Substitutions in a minibinder against a DUF1257 domain-containing protein

The target is a DUF1257 domain-containing protein from Synechococcales.

Target sequence: MSHLTILPTLVTDLDLLEIALCSEGFKVFRGGVVSSFDTHQSVDLAAVHPSGLQLGWKHSDNQPHFDLVADLAAPQGSGQTEPALRRVLRRYAIHQAMRQAEFLDAETVTAGI

Starting binder sequence: MSKEEVEALLEILLKKFLTLVLLLDAGKISSKEAIRRARKHKKEIKKKIPKEDKAAQKEAEFLYEYFKFTLSP

The two are predicted to dock like this:
């Protein structure tokens, strides 16, 4: 039974994404494949964790954001995908935010605007 | 409202959410507080977007749900 899910994300920078994935213990490949059962999906970036988790991101035509490709219905250990994805996306968002700002006095600056 | 003005509002919302991620990461606010502020920011921005602009209203909701996931413990 194949069940790869494709979900929109706010990821636009695969270099930052790779940094976030590596920080969370994933091995990253460019132009790789994500597999689920007997189904395969070509992606622009693939990531494999030693635990067996696979994540991928593929570009949609004429869209700046990459879509997540993952098997959310994987075997009984599938409850590990969501926490790992949350950590990766949080790290990505931190890197994105830090690139936009040197240092943050965010409550004062946000309130002033 | 023009397309450019709506896009600017959505960019402001994105920047507010990224600021919340930094505050959470620095330990200055909790996940609960970050999500509470995110919901407030979403509501404030959606009031400025024309209600008939369903695509922009939906994008604001998507940004919120995406960052709510990211801000959660």
């Amino acid at each position: 039974m194949s069940h790869l899910t494709i979900l929109p994300t706010l990821v636009t920078d695969l270099d930052l994404l790779e940094i976030a994935l590596c920080s969370e213990g994933f091995k990253v490949f460019r132009g790789g494949v994500v597999s689920s059962f007997d189904t395969h999906q070509s992606v622009d970036l693939a990531a494999v964790h030693p635990s067996g988790l696979q994540l991928g991101w593929k570009h949609s035509d004429n869209q700046p954001h990459f879509d997540l490709v993952a098997d959310l219905a994987a075997p009984q250990g599938s409850g590990q995908t969501e926490p790992a994805l949350r950590r990766v996306l949080r790290r990505y968002a931190i890197h994105q935010a830090m690139r936009q700002a040197e240092f943050l006095d965010a409550e004062t600056v946000t309130a002033g605007i | 409202m023009s397309k450019e003005e709506v896009e600017a509002l959505l960019e402001i919302l994105l920047k507010k959410f990224l600021t919340l991620v930094l505050l959470l990461d620095a330990g200055k606010i909790s996940s609960k507080e970050a999500i509470r502020r995110a919901r407030k920011h979403k509501k404030e921005i959606k009031k400025k977007i024309p209600k008939e602009d369903k695509a922009a209203q939906k994008e604001a909701e998507f940004l919120y749900e995406y960052f709510k996931f990211t801000l959660s413990p």

Every structure and outcome here came from computational prediction, not from measurement at the bench.

For Phe69Met, the predicted outcome was a large loss of affinity against the starting binder, the initial working design. Phe69, in the binder's third helix, had packed against Glu82, Leu85, Arg86 and Leu89 on a target helix, with its backbone hydrogen-bonded to Arg86. Methionine reached only Arg86 and Leu89 and lost that bond, though binder Thr70 picked up target Leu89. A slim, flexible chain probably could not cover the same surface as the ring.

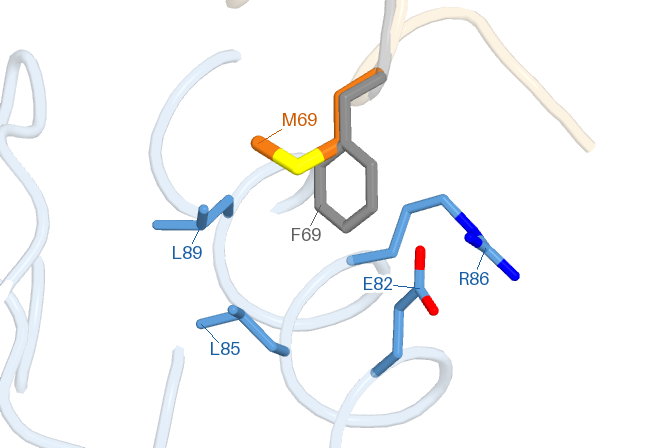
Phe69Met beside target Glu82, Leu85, Arg86 and Leu89, with the old side chain gray, the new one orange and the target's residues blue. The close-ups each come from a single predicted structure, whose polar contacts are dashed; some don't hold up in repeat predictions, and the text doesn't count them.

The bottom line on Leu18Phe was that predicted binding was about the same. Leucine and phenylalanine at this first-helix position both lay against target Ala93, Gln96 and Ala97. The site seemed to have room for a ring without rewarding it, so Leu18 stayed.

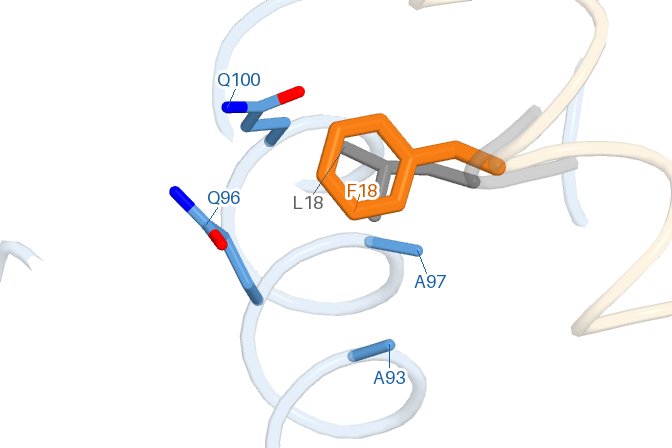
Leu18Phe with target Ala93, Gln96, Ala97 and Gln100.

With Leu22Pro/Thr70Gly applied, predicted binding was sharply reduced, and the model could not place the binder with confidence. Binder Leu22 had rested on target Ala97, while Thr70 had packed against target Arg90 and hydrogen-bonded to it through the binder's backbone. Proline and glycine both tend to destabilize helices, so either could have been responsible.

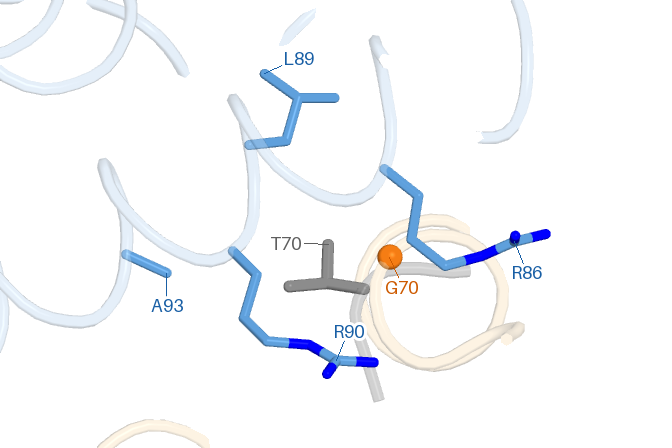
Thr70Gly, laid onto the earlier design's pose, with target Arg86, Leu89, Arg90 and Ala93.

Carrying Leu22Gln/Leu23Val, the binder was predicted to bind less well than the working design. Gln22 still touched target Ala97, and binder position 23 had no stable contact before or after. A polar amide may be a poorer partner for alanine's methyl group, but valine is also a weaker helix former than leucine, and this design could not separate the two effects.

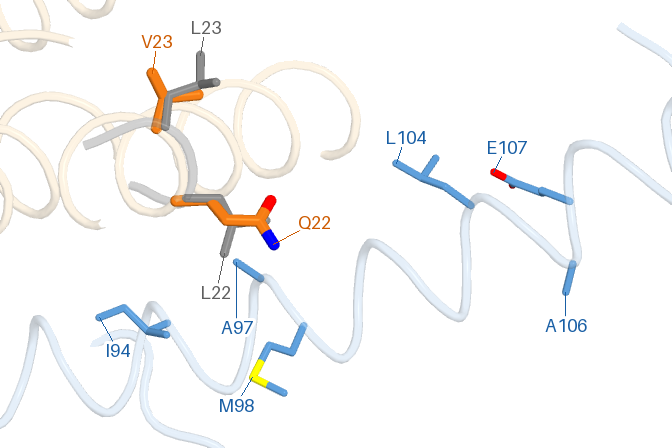
Leu22Gln/Leu23Val with nearby target residues, including Ile94, Ala97 and Met98.

The computed consequence of Leu18Ile/Tyr66Lys was greatly weakened binding, with no reliable placement on the target. Binder Leu18 had covered target Ala93, Gln96 and Ala97. Tyr66, in the third helix, had bridged the target's Thr9 and Leu10 loop and its helical Leu89. Putting a charge on that largely nonpolar patch was a plausible cause, though isoleucine's branching may also have fitted badly.

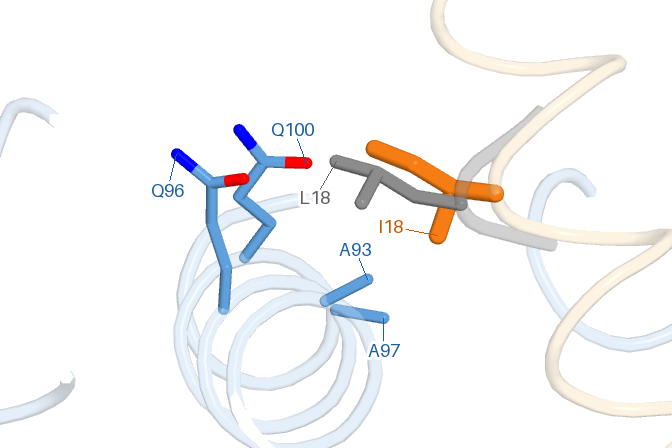
Leu18Ile with target Ala93, Gln96, Ala97 and Gln100.

The short version for Leu18Gln/Phe62Gly was that predicted binding was far worse. Gln18 kept only target Ala97, and glycine gave up the packing that Phe62, in the third helix, had made on target Pro8 and Leu10. Elsewhere, binder Tyr66 gained a hydrogen bond to the target's Leu10 backbone, Thr70 reached target Leu89, and the Leu71 backbone bonded to target Arg90. These additions apparently could not replace the lost nonpolar surface.

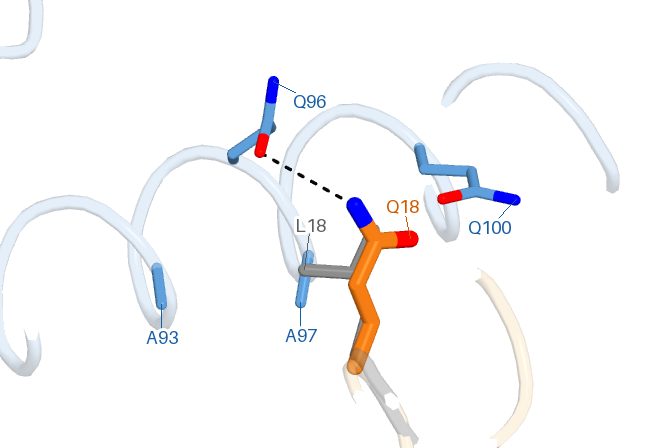
Leu18Gln with target Ala93, Gln96, Ala97 and Gln100.

For Asp25Ile, the prediction was a steep loss of affinity. Asp25, in the binder's first helix, had packed against target Ile94, so a hydrophobic replacement might have looked natural. Yet the model no longer found a convincing bound arrangement, and the old contact did not explain why.

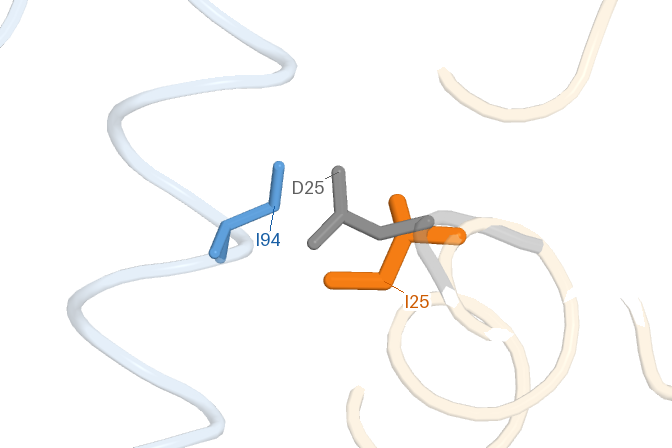
Asp25Ile with target Ile94.

The bottom line on Tyr66Met was much poorer predicted binding. Tyrosine had touched target Thr9, Leu10 and Leu89, whereas methionine held only Leu10. Being hydrophobic was evidently not enough here, and spanning the target's loop and helix probably took a broad ring.

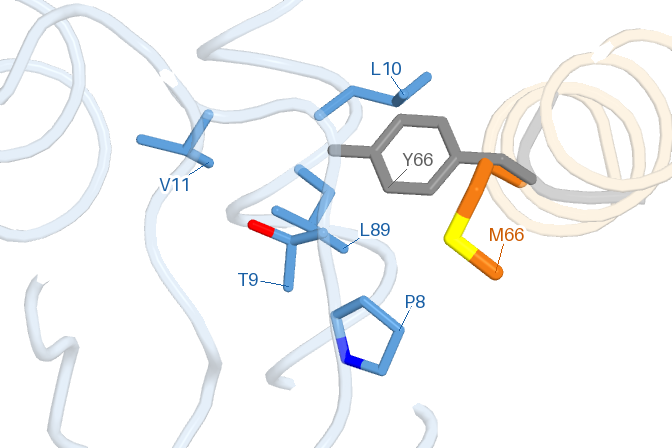
Tyr66Met with target Pro8, Thr9, Leu10, Val11 and Leu89.

With Leu18Met/Leu22Trp applied, modelled binding was greatly reduced, and the binder's position became uncertain. The two leucines had sat a turn apart and shared target Ala97, with Leu18 also covering Ala93 and Gln96. Tryptophan may have been too bulky for such close helix packing, but the methionine's part could not be told apart.

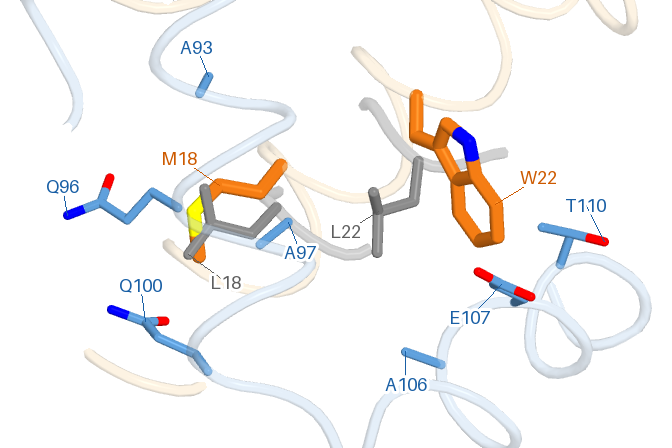
Leu18Met/Leu22Trp with nearby target residues, including Ala93, Gln96, Ala97 and Gln100.

Carrying Tyr66Arg, the binder was severely impaired in predicted binding relative to the working design. Arginine hydrogen-bonded to the backbone of target Pro8 and kept Leu10, but let go of Thr9 and Leu89. As with methionine, the bridge to the target helix was gone, and a new hydrogen bond did not appear to compensate.

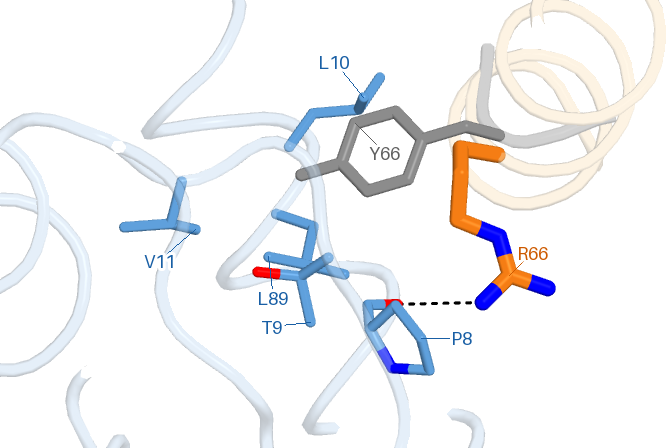
Tyr66Arg with target Pro8, Thr9, Leu10, Val11 and Leu89.

The predicted consequence of Leu22Phe was much weaker binding. Leucine had packed on target Ala97, but the larger ring only grazed it, even as binder Tyr66 gained a hydrogen bond to the target's Leu10 backbone. Together with the earlier designs at position 22, this suggested a need for leucine's particular size and shape.

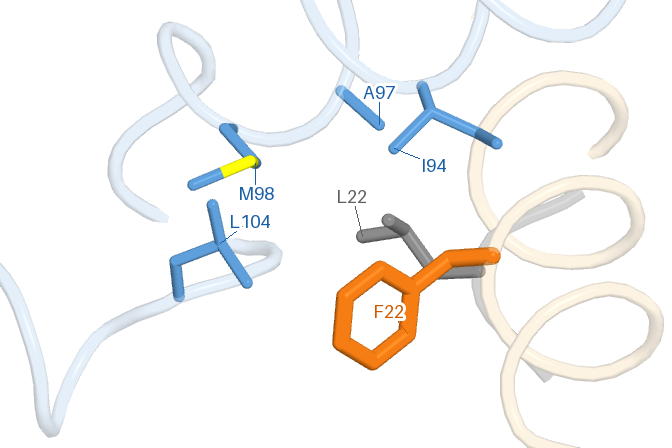
Leu22Phe with target Ile94, Ala97, Met98 and Leu104.

The short version for Phe62Leu was likely much worse binding, going by the model. Phenylalanine had covered target Pro8 and Leu10, but leucine made no lasting contact, and neighboring binder Leu63 also lost target Leu10. Aromatic rings stack well on proline, and leucine, like glycine before it, probably lacked the reach.

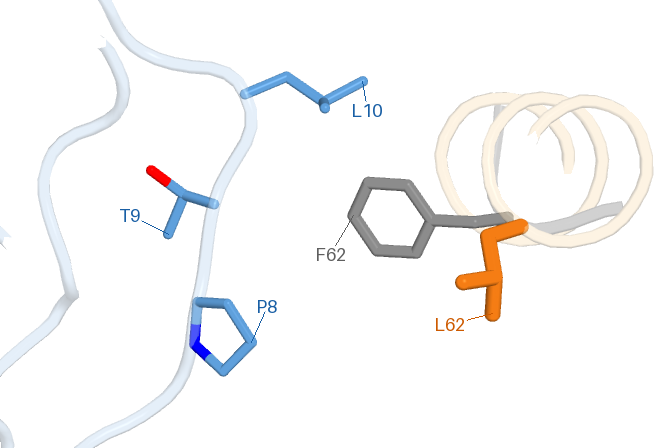
Phe62Leu with target Pro8, Thr9 and Leu10.

For Leu63Gln, the predicted outcome was a gain of affinity. Both side chains at this third-helix position packed against target Leu10, so the contacts did not account for the difference. Glutamine may suit a partly exposed spot, where its methylenes can touch leucine while its amide faces water. The Gln63 variant became the working design.

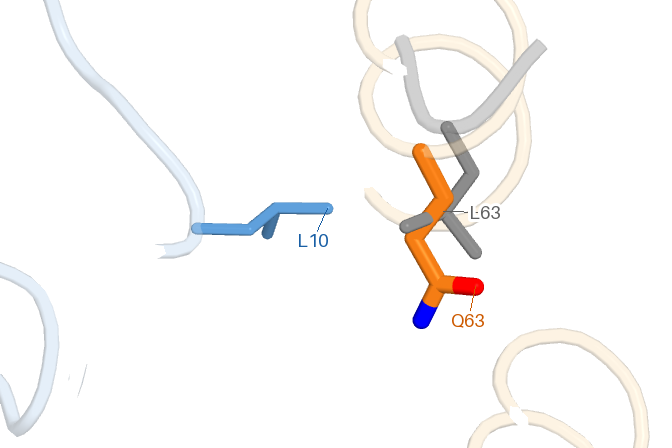
Leu63Gln with target Leu10.

The bottom line on Pro73Phe was poorer predicted binding than the new working design. At the binder's C-terminal tip, proline had only brushed target Arg86 and Arg90, and phenylalanine did no more. Binder Gln63 also lost its contact with target Leu10. The ring seemingly added hydrophobic surface without finding a partner, and Pro73 was kept.

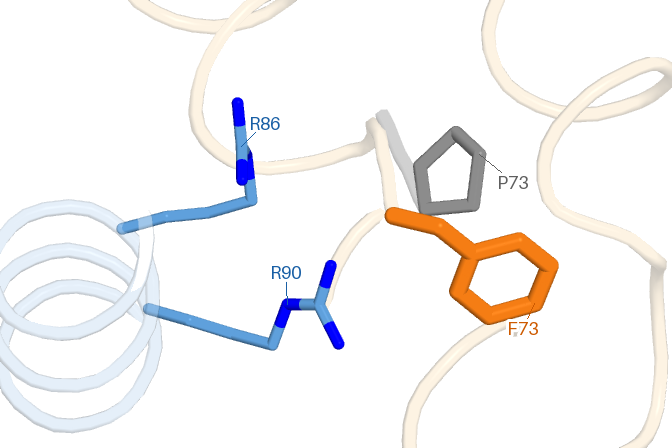
Pro73Phe with target Arg86 and Arg90.

With Glu59Phe/Leu71Trp applied, predicted binding was enhanced. Both positions lay in the third helix and had been marginal, with Glu59 skimming target Leu10 and His65, and Leu71 skimming target Arg90. Phe59 now packed on Leu10 and His65, and Trp71 on Arg90 and Ile94. Binder Val21 gained target Ala97 and Thr70 gained Leu89, while Leu18 lost Ala93 and Phe67 lost Leu10.

Larger rings plausibly closed gaps at both edges of the interface, with flat faces that suit histidine and arginine as well as aliphatic side chains. Neither substitution was tested alone, so the credit went to the pair, and both joined Gln63 in the working design.

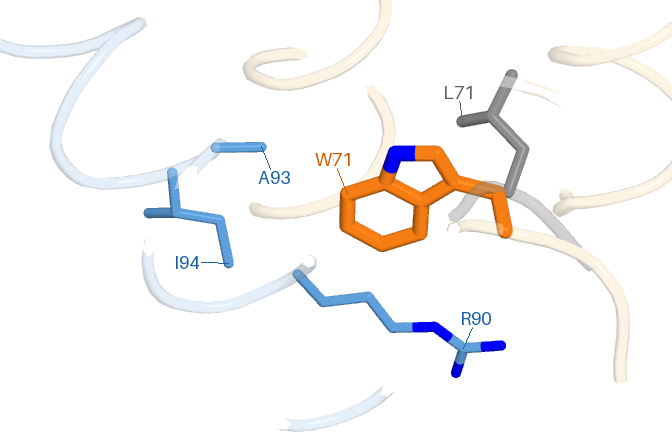
Leu71Trp with target Arg90, Ala93 and Ile94.

Carrying Phe69Asn/Ser72Pro, the binder was predicted to bind far more weakly than that working design, and had no dependable docked position. Asparagine removed the ring that had covered target Glu82, Leu85, Arg86 and Leu89. Proline restricted the binder's tail, where the Ser72 backbone had hydrogen-bonded to target Arg90. The earlier Phe69Met result made the missing ring a likely contributor, without clearing the proline.

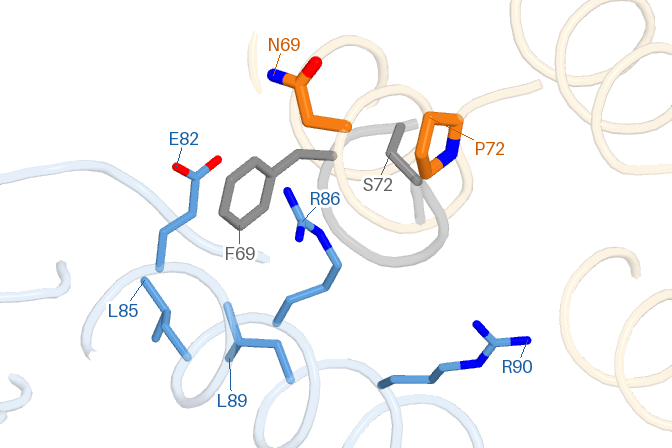
Phe69Asn/Ser72Pro with target Glu82, Leu85, Arg86, Leu89 and Arg90.

The expected consequence of Leu18Phe/Tyr66Trp was roughly preserved binding. Phe18 touched target Gln96, Ala97 and Gln100, just as Leu18 did in the working design. Trp66 kept target Thr9, Leu10 and Leu89, and added packing on Pro8 and a hydrogen bond to its backbone. The binder's Ser72 backbone also bonded to target Arg86. Keeping the aromatic bridge may explain why tryptophan was tolerated, but the extra contacts brought no clear benefit and neither substitution was adopted.

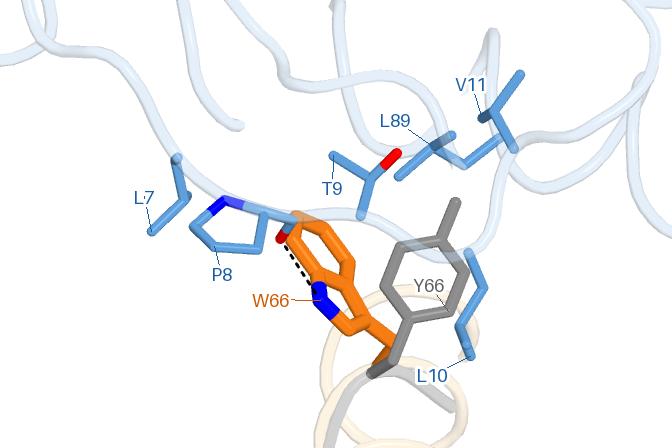
Tyr66Trp with target Leu7, Pro8, Thr9, Leu10, Val11 and Leu89.

The best design overall therefore carried Glu59Phe/Leu63Gln/Leu71Trp. It was predicted to bind far better than the starting binder, with a confidently modelled interface.

Final binder sequence: MSKEEVEALLEILLKKFLTLVLLLDAGKISSKEAIRRARKHKKEIKKKIPKEDKAAQKFAEFQYEYFKFTWSP

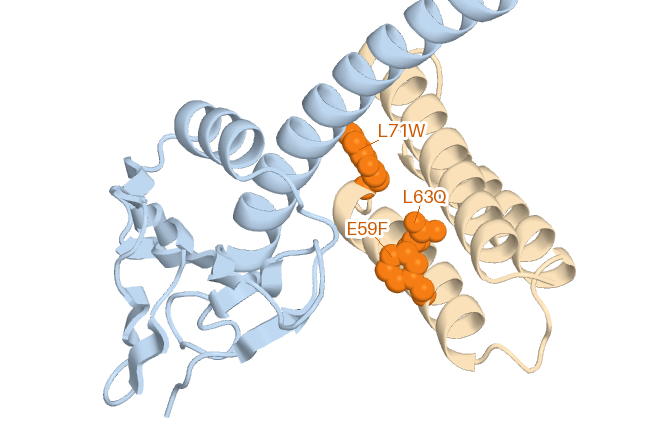
The whole final complex, with the target pale blue, the binder pale orange and the side chains that differ from the start as orange spheres.

For this target, the predictions favored a row of aromatic side chains along the binder's third helix. Phe62 covered target Pro8, Thr9 and Leu10, Tyr66 bridged that loop to Leu89, and Phe69 lay along the target helix from Glu82 to Leu89. Every design that replaced one of these with a nonaromatic residue fared far worse, while Trp66 was tolerated alongside Phe18. At the edges, the predictions favored Phe59 against target Leu10 and His65 together with Trp71 against Arg90 and Ile94, and preferred glutamine to leucine at 63. The backbone at binder positions 69, 70 and 72 hydrogen-bonded to target Arg86 or Arg90, so it seemed worth leaving undisturbed.

On the first helix, the predictions favored a close, mostly nonpolar fit to the target surface around Ala93, Ile94 and Ala97. That meant leucine or phenylalanine at 18, leucine at 22, and aspartate over isoleucine at 25, with Val21 packing there too but never varied. They argued against bulky rings at 22 or 73, and against trading aromatic packing for a charge or a hydrogen bond. Proline or glycine substitutions near the interface also looked risky, although these were only tried in combination.